Scientist: A phenylalanine sits among the strands of this site on a secretion system C-terminal sorting domain-containing protein from unclassified Bacteroidota. The binder is an antibody Fv.

The target: MFPETSSQPCLYQNYPNPFYYSTKISYSFNEPGFVTLNIYDLQGRKIKSLVNEFQKAGTFSVIVGGSELTTGIYFYKMEVGNEYMDVKKLILLR

The starting Fv: VH: EVQLQQSGAELVKPGASVKLSCTASGFTLTYFFMHWVKQRPEQGLEWIGRILPVLDDIKYDPKFQGKATITADTSSNSAYLQLSSLTSEDTAVYYCSRDSDDEAPAYWGQGTLVTVSA VL: DIQMTQSPSSLSASLGGKVTITCKASQDVDWLLAWYQHKPGKGPRLLIHYLGQRAPGIPSRFSGSGSGRDYSFSISNLEPEDIATYYCLQDLDKDTFGGGTKLEIK

In silico complex, binder last:
């Protein structure tokens, strides 16, 4: 459970990671903003858009299913407005 | 063998800029988080920032915004740290590092000493 | 920013003994916390990576534990080679080192 009173935006490591069936990506931020959350492959290609919308402040989660990807290493990158950006590594095993 | 070879020591004047290099062998740095870390004499370690070259995604500690510029050149398999407007506070050893499977800095260069002296 | 409080700043212990170093974060870091050994003239050495697991090649006398905001790192059966400064590092929103703990062996 992530704190609702965080003073800054955070992109959390997905759990479980590595995963076989599904994983949850969580994030939080303290001011409303336009959120993008995308998955990239090892060639830097955007292969999936998980979030692309304006969201109010709070804590959010997105489920990623293993059937949506092939086995391997991926990156997921979050941006909120023009001010916050982070990227994490996501590992699918089968 | 994963190895990180850092450029040699620098003696520079206040107000100047310096660019440090970190060249990878045994892996292709394009696909890894490459970190830079500062250690002032008799002080602890300070994380400066990191780059993920495949996405050209760069993140800095706010303390180093405007001071540090991190880049990478995939053709030379090298990462760089540029420090601008040098002051005595910038005298330090600077380390580059590559992540492990879990993003933690795991493989480290030997460090580059930067000395800022009038 | 997540603040990391590492304790103690220095300690002295006997060969063969055990020491414990703690790091407390200003908010939960979800096990995204690592431990490093640093000796002068060398780059830091990763000892314990996230989820408390030892890095490859690290002896079992080094261990990490904790949860939420509170993490501990222990060295048992202290050896002369363990004289070093030790750091925690959290990676939840960006990397932040603890202040470090200088270990001396008397």
């Amino acid at each position: 459970m992530f704190p609702e009173t965080s003073s800054q935006p955070c992109l959390y490591q997905n759990y479980p990671n590595p995963f076989y069936y599904s994983t949850k990506i969580s994030y939080s931020f303290n001011e409303p903003g336009f959120v993008t959350l995308n998955i990239y492959d090892l060639q830097g290609r955007k292969i999936k858009s998980l979030v692309n919308e304006f969201q109010k402040a709070g804590t959010f989660s997105v489920i990623v299913g293993g059937s949506e990807l092939t086995t391997g290493i991926y990156f997921y990158k979050m941006e909120v407005g023009n001010e916050y950006m982070d990227v994490k590594k996501l590992i699918l095993l089968r | 063998e994963v190895q990180l070879q850092q450029s040699g020591a620098e003696l520079v004047k206040p107000g100047a800029s310096v660019k440090l290099s970190c060249t990878a062998s045994g892996f292709t740095l394009t696909y890894f988080f490459m970190h830079w870390v500062k250690q002032r004499p008799e002080q602890g370690l300070e994380w400066i920032g990191r780059i993920l070259p495949v996405l050209d995604d760069i993140k800095y500690d706010p303390k180093f915004q405007g001071k540090a510029t991190i880049t990478a050149d995939t053709s030379s398999n090298s990462a760089y740290l540029q420090l601008s407007s040098l002051t005595s506070e910038d005298t330090a050893v600077y380390y580059c590092s590559r992540d492990s499977d879990d993003e933690a800095p795991a493989y480290w260069g030997q460090g580059t000493l930067v000395t800022v002296s009038a | 920013d997540i603040q990391m409080t590492q304790s103690p700043s220095s300690l002295s212990a006997s060969l063969g003994g055990k020491v414990t170093i703690t790091c407390k974060a200003s908010q939960d870091v979800d096990w995204l916390l690592a431990w490093y050994q640093h000796k002068p003239g060398k780059g830091p050495r990763l000892l314990i990576h996230y989820l408390g697991q030892r890095a490859p090649g690290i002896p079992s006398r080094f261990s990490g534990s904790g949860s939420g905001r509170d993490y501990s790192f222990s060295i048992s059966n202290l050896e002369p080679e363990d004289i070093a400064t030790y750091y925690c590092l959290q990676d939840l929103d960006k990397d932040t080192f603890g202040g470090g703990t200088k270990l001396e062996i008397k």

Colleague: Every structure and outcome here is computed, not measured. H: and L: mark the heavy and light chains, each numbered sequentially; unprefixed residues are the target's.

Scientist: Does L:Asp30→Ile + L:Asp93→Leu make the binder less effective?

Colleague: Yes, far less, by prediction. L:Asp30 in CDR-L1 rests against Phe2, and L:Asp93 in CDR-L3 against Gln8. With both acids turned hydrophobic, no reliable complex emerges, so the cause is unclear.

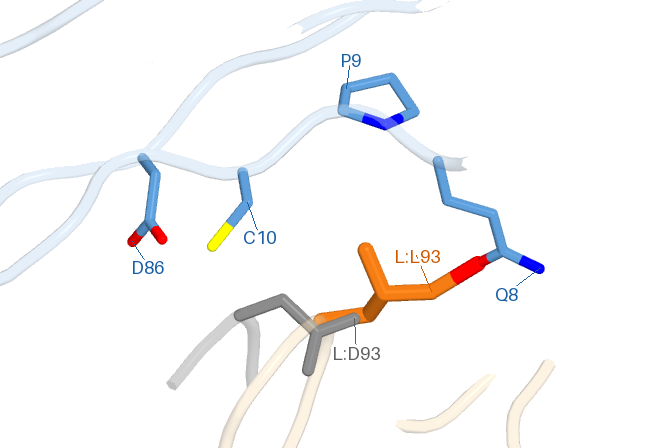
L:Asp93→Leu near Gln8 and Cys10, with the old side chain gray, the new orange and target residues blue. These views use one predicted model apiece and draw its polar contacts as dashes; a bond that most other predictions lack is treated as absent in the text.

Scientist: Does H:Phe33→Tyr + L:Leu92→Phe give the target a stronger partner?

Colleague: No, a much weaker predicted one. H:Phe33 in CDR-H1 lies against Val87, and L:Leu92 in CDR-L3 against Tyr12. Both replacements are bulkier and might crowd these contacts, but the variant's placement is uncertain.

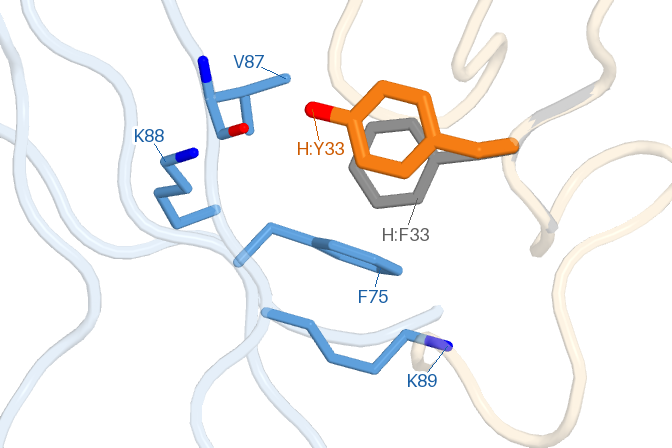
H:Phe33→Tyr near Phe75 and Val87, overlaid on the earlier pose.

Scientist: Which way does H:Leu52→Lys + L:Asp28→Asn push binding?

Colleague: Sharply downward in the prediction, with no dependable pose. L:Asp28 in CDR-L1 has no lasting contact, whereas H:Leu52 in CDR-H2 covers Phe75 and Val87. I suspect that hydrophobic patch tolerates a charge poorly.

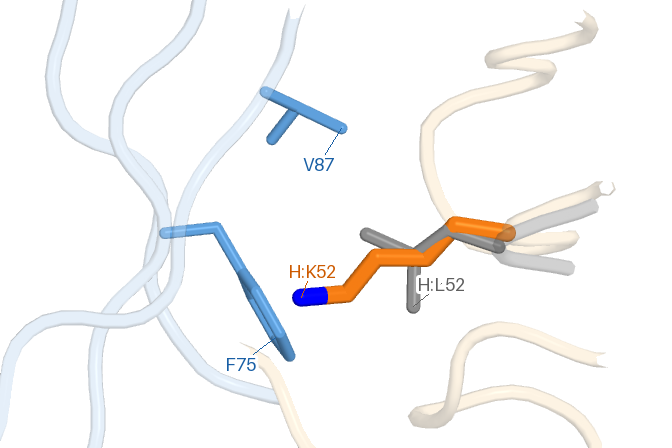
H:Leu52→Lys near Phe75 and Val87, overlaid on the earlier pose.

Scientist: Tell me whether H:Arg50→Lys + H:Leu55→Phe + L:Asp91→Glu + L:Leu92→Gly affects binding.

Colleague: It seems to: predicted binding weakens greatly. In CDR-H2, H:Arg50 forms a salt bridge with Asp86, and H:Leu55 meets Tyr40 and Gly44. In CDR-L3, L:Asp91 grazes Lys88, and glycine removes the side chain facing Tyr12. Without a trustworthy pose, I can't apportion blame.

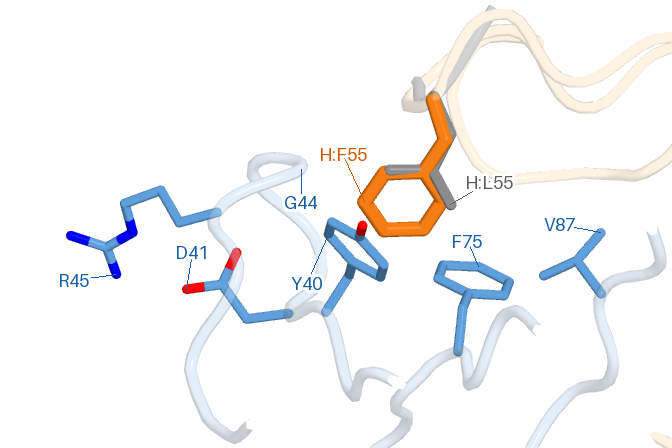
H:Leu55→Phe near Tyr40, Gly44 and Phe75, overlaid on the earlier pose.

Scientist: Before I order H:Phe33→Ser + H:Leu55→Asp, does it hurt binding?

Colleague: Yes, modelled binding suffers badly, and no clear arrangement appears. Small polar side chains probably cannot replace the hydrophobic cover over Val87 and Tyr40.

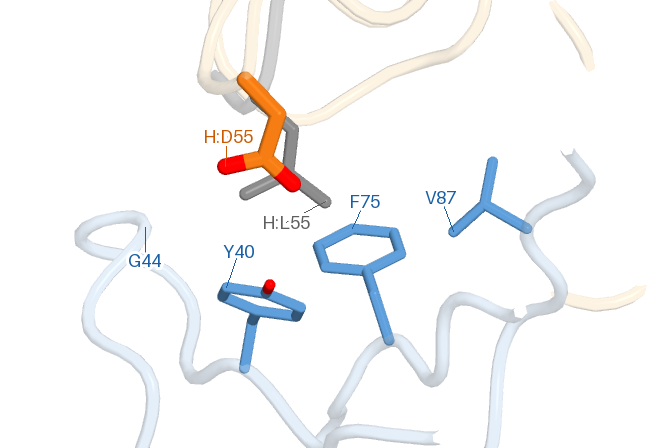
H:Leu55→Asp near Tyr40 and Gly44, overlaid on the earlier pose.

Scientist: Is the binder less effective with H:Val54→Ile + L:Asp30→Leu?

Colleague: Yes, much less, as computed. H:Val54 in CDR-H2 nestles against Gln43 and Phe75, perhaps with little room to grow. But the acid beside Phe2 also disappears, and the pose is too uncertain to separate them.

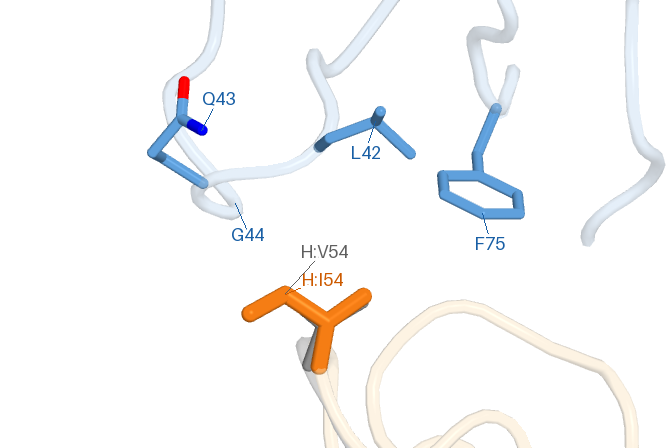
H:Val54→Ile near Gln43 and Phe75.

Scientist: Could you check whether H:Asp57→Val + H:Asp101→Leu makes a stronger partner?

Colleague: Yes, a stronger predicted partner, and it becomes the running best. In CDR-H2, H:Val57 gives up the aspartate's salt bridge to Lys77, keeps Val87 and adds Met85. In CDR-H3, H:Leu101 brushes Lys89 and Ile91, where aspartate only brushed Ile91. H:Leu55 also reaches Phe75, and H:Ser100 gains a backbone hydrogen bond with Lys89. Broader hydrophobic packing may outweigh the lost bridge, though neither mutation is isolated.

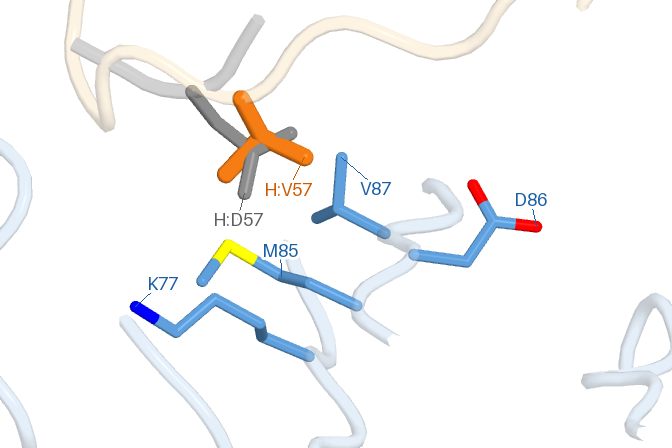
H:Asp57→Val near Lys77, Met85 and Val87.

Scientist: In which direction does H:Asp99→Tyr + L:Leu32→Phe move binding?

Colleague: Upward, by prediction, so both carry forward. In CDR-L1, leucine meets Gln13, while the broader L:Phe32 ring also reaches Tyr15 and Asn17, a plausible source of the gain. In CDR-H3, H:Tyr99 loses the Lys89 salt bridge and finds no stable contact. H:Asp102 and H:Glu103 pair with that lysine instead, although the backbone hydrogen bonds to it go.

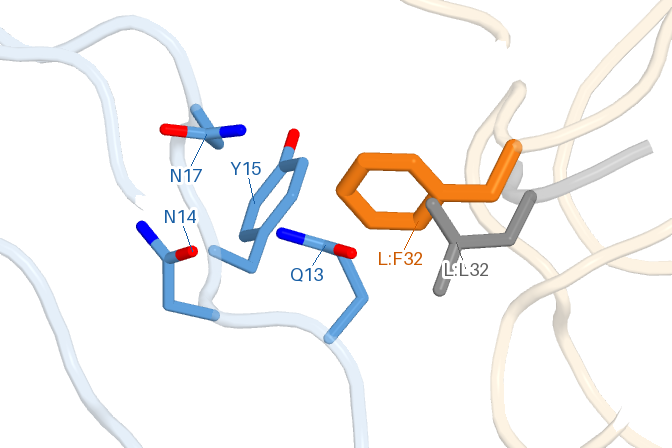
L:Leu32→Phe near Gln13, Tyr15 and Asn17.

Scientist: Does H:Tyr31→Lys + L:Trp31→Leu affect binding?

Colleague: Apparently: modelled binding weakens severely, leaving no credible pose. H:Tyr31 in CDR-H1 leans on Gln43 in the running best, while L:Trp31 in CDR-L1 has no steady partner. Two aromatic rings go, but those sparse contacts hardly explain the drop.

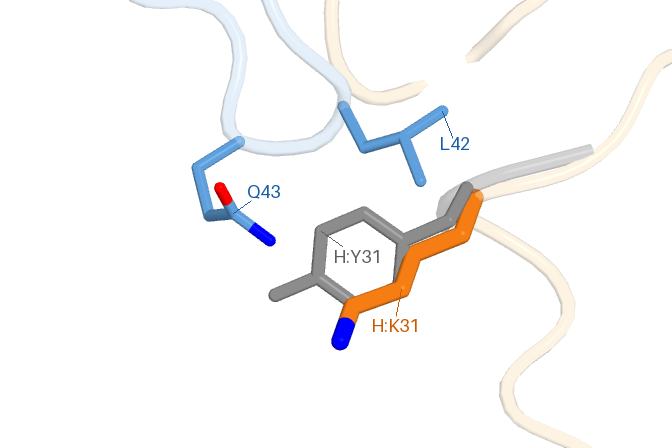
H:Tyr31→Lys near Leu42 and Gln43, overlaid on the earlier pose.

Scientist: Before H:Phe33→Tyr + H:Leu52→Phe + H:Lys59→Thr + L:Leu92→Arg goes on the order sheet, does it hurt?

Colleague: Yes, predicted binding suffers heavily. H:Tyr33 trades packing against Phe75, Val87 and Lys88 for hydrogen bonds to Asp86 and the Val87 backbone. H:Phe52 keeps leucine's partners, but H:Thr59 in CDR-H2 loses lysine's salt bridge to Asp86. L:Arg92 only skims Cys10 and Tyr12, losing backbone hydrogen bonds with Gln13 and Lys88. The new bonds seem poor compensation.

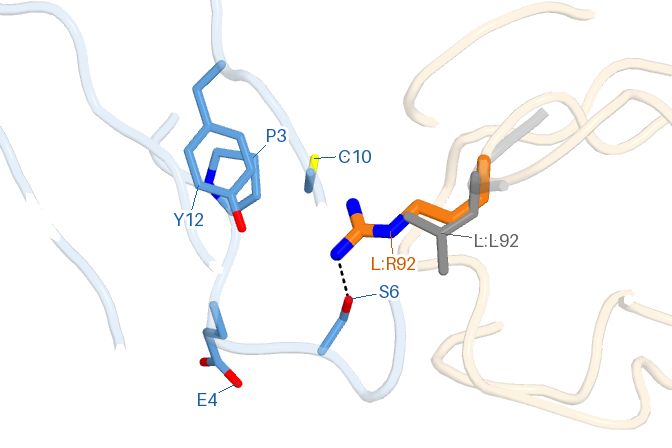
L:Leu92→Arg near Cys10 and Tyr12, with the old binder overlaid on the new pose.

Scientist: Does H:Tyr31→Lys + L:Asp30→Glu render the binder less effective?

Colleague: Yes, far less in the model. The ring beside Gln43 goes, and the acid now lying against Tyr15 lengthens. No convincing complex forms to show why that matters.

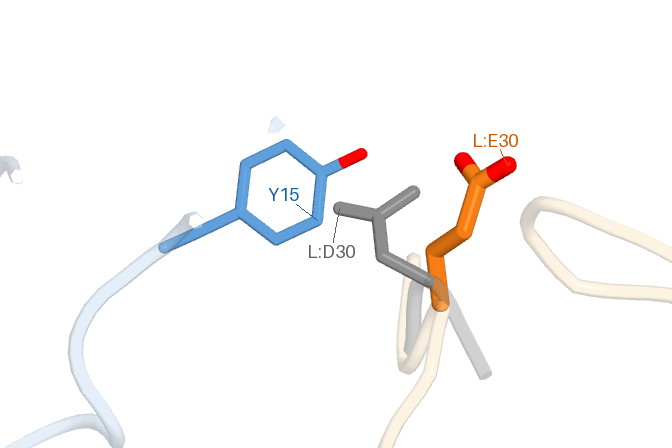
L:Asp30→Glu near Tyr15, overlaid on the earlier pose.

Scientist: Does L:Asp30→Glu + L:Trp31→Leu give a stronger partner than the running best?

Colleague: No, a weaker predicted one. L:Glu30 loses Tyr15, and L:Leu31, like tryptophan, holds nothing steadily. Farther away, H:Phe33 leaves Phe75 and L:Asp93 approaches the like-charged Asp86, suggesting a shift across the interface.

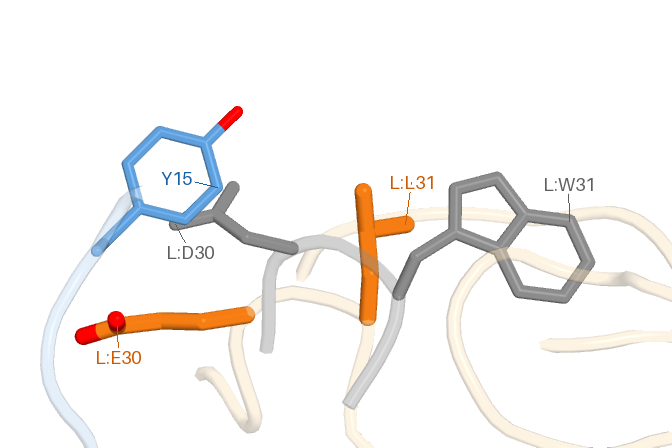
L:Asp30→Glu + L:Trp31→Leu near Tyr15.

Scientist: Where does H:Leu55→Phe + H:Asp102→Tyr push binding?

Colleague: Steeply downward, as computed, with the placement unresolved. H:Leu55 fits against Tyr40, Gly44 and Phe75, where a ring may be too large. H:Asp102 in CDR-H3 touches Ile91 and pairs with Lys89, a salt bridge tyrosine cannot make.

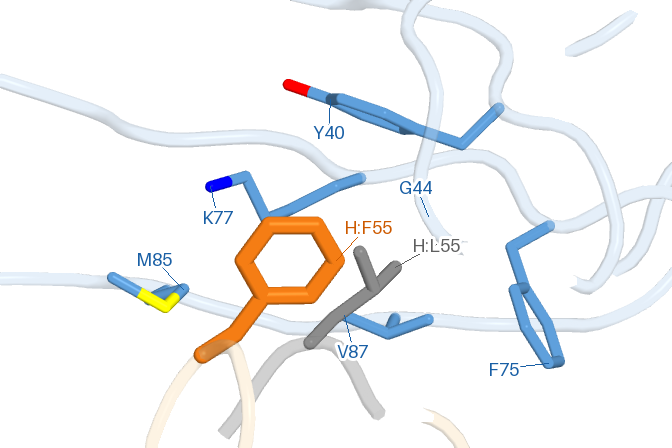
H:Leu55→Phe near Tyr40, Gly44 and Phe75.

Scientist: Tell me whether H:Tyr31→Lys + H:Tyr99→Asp + L:Gln27→Met + L:Asp30→Glu affects binding.

Colleague: It seems to: predicted binding improves, making this the running best. H:Asp99 regains the Lys89 salt bridge from H:Asp102 and H:Glu103, and the H:Ser100 backbone bond returns. H:Lys31 meets Leu42 instead of Gln43, and L:Glu30 retains Tyr15. In CDR-L1, L:Met27 grazes Tyr12, whereas glutamine lay against Pro3.

H:Lys31 and L:Glu30 fare badly as a pair alone, so their effect depends on context. The restored aspartate may explain the difference, but the methionine arrives with it.

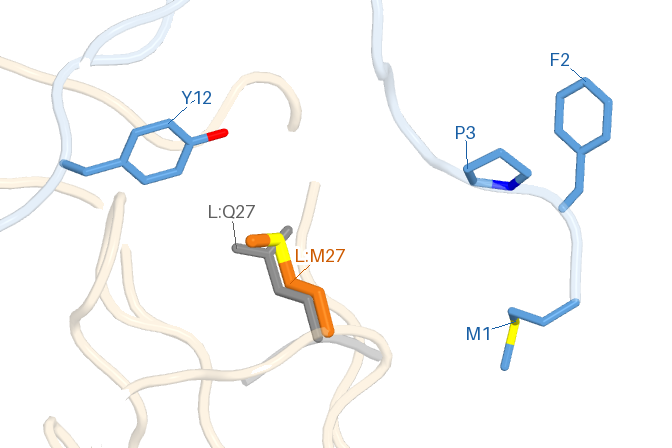
L:Gln27→Met near Pro3 and Tyr12.

Scientist: Before I order H:Arg50→Asp + H:Leu55→Met + H:Ile58→Leu + L:Glu30→Leu, does binding suffer?

Colleague: Yes, greatly, by prediction, and no firm pose remains. H:Arg50 holds Asp86 and the Val87 backbone, and an acid there would probably repel Asp86. The other mutations alter the packing near Tyr40 and Tyr15 and a glancing CDR-H2 contact with Met85, so the cause stays open.

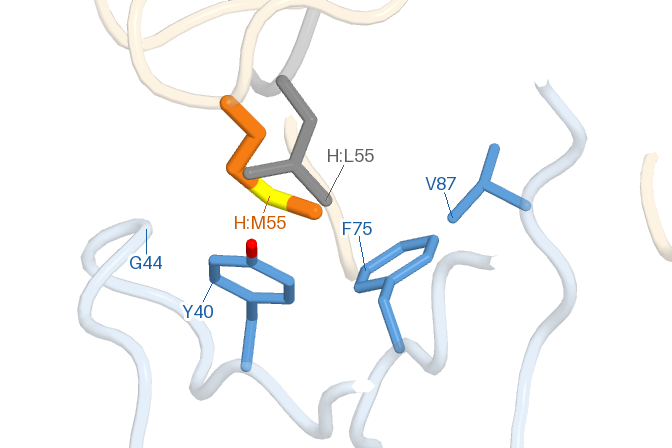
H:Leu55→Met near Tyr40, Gly44 and Phe75.

Scientist: Does H:Leu55→Val + L:Leu92→Ile leave the binder less effective?

Colleague: Yes, much less in the prediction. The shorter H:Val55 keeps Tyr40 but misses Gly44 and Phe75. L:Ile92 retains the backbone bond with Lys88 but loses Tyr12 and the Gln13 bond. Both replacements branch nearer the backbone than leucine, so shape seems to matter beyond hydrophobicity.

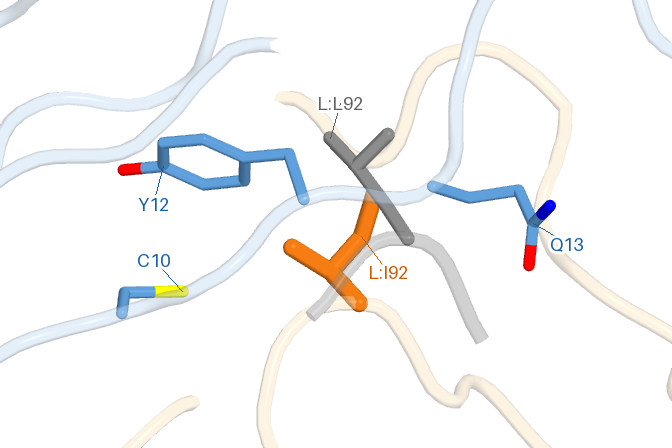
L:Leu92→Ile near Tyr12 and Gln13.

Scientist: Could you check whether H:Val54→Ser + L:Asp93→Glu gives a stronger partner?

Colleague: No, a far weaker predicted one. Valine sits against Gln43 and Phe75, while H:Ser54 just brushes Leu42, Gly44 and Phe75. L:Glu93 keeps Cys10 but loses aspartate's Tyr12 contact and backbone bond with Lys88. Both chains appear to loosen their fit.

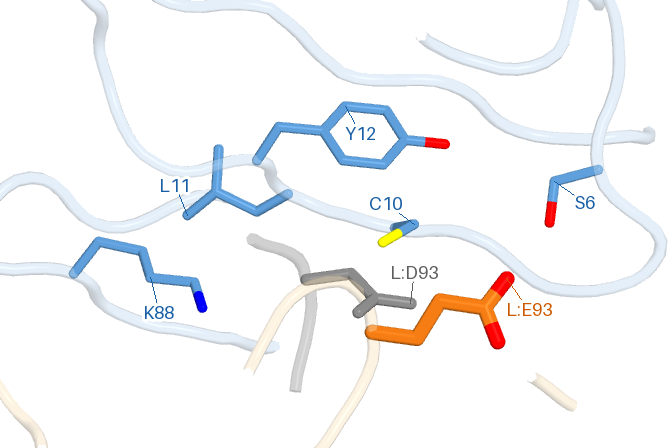
L:Asp93→Glu near Cys10, Tyr12 and Lys88.

Scientist: Which design comes out best overall?

Colleague: The one carrying H:Tyr31→Lys + H:Asp57→Val + H:Asp101→Leu + L:Gln27→Met + L:Leu32→Phe + L:Asp30→Glu. It is predicted to bind far better than the start, with a confidently modelled interface.

Its sequence: VH: EVQLQQSGAELVKPGASVKLSCTASGFTLTKFFMHWVKQRPEQGLEWIGRILPVLDVIKYDPKFQGKATITADTSSNSAYLQLSSLTSEDTAVYYCSRDSLDEAPAYWGQGTLVTVSA VL: DIQMTQSPSSLSASLGGKVTITCKASMDVEWFLAWYQHKPGKGPRLLIHYLGQRAPGIPSRFSGSGSGRDYSFSISNLEPEDIATYYCLQDLDKDTFGGGTKLEIK

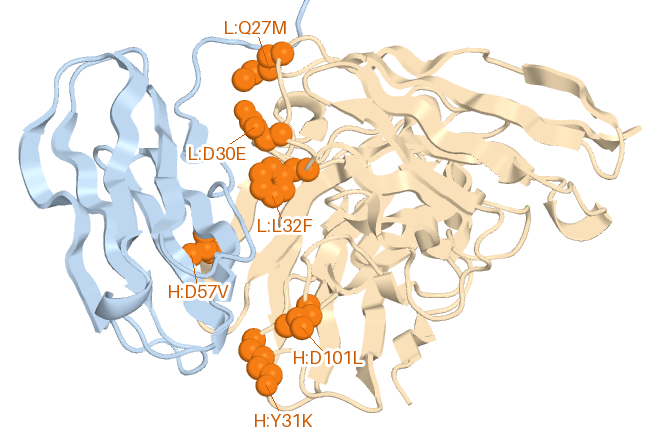
The whole final complex, with the target pale blue, the binder pale orange and side chains differing from the start as orange spheres.

Scientist: So what does this target want?

Colleague: The predictions favor hydrophobic cover around Phe75 and Val87 from H:Phe33, H:Leu52, H:Val54, H:Leu55 and H:Val57, with H:Leu101 on Ile73. They favor complementary charges alongside: H:Arg50 and H:Lys59 for Asp86, H:Asp99 for Lys89, and L:Asp91 for Lys88. Around Tyr12 to Asn17, they favor an aromatic L:Phe32, an acid at L:30, and L:Leu92 and L:Asp93 with their backbone hydrogen bonds.

They disfavor charges on the Phe75 patch, removing Asp86's partners, and even conservative changes at H:33, H:54, H:55 or L:92. Since every variant combines mutations, these single-position preferences remain inferences.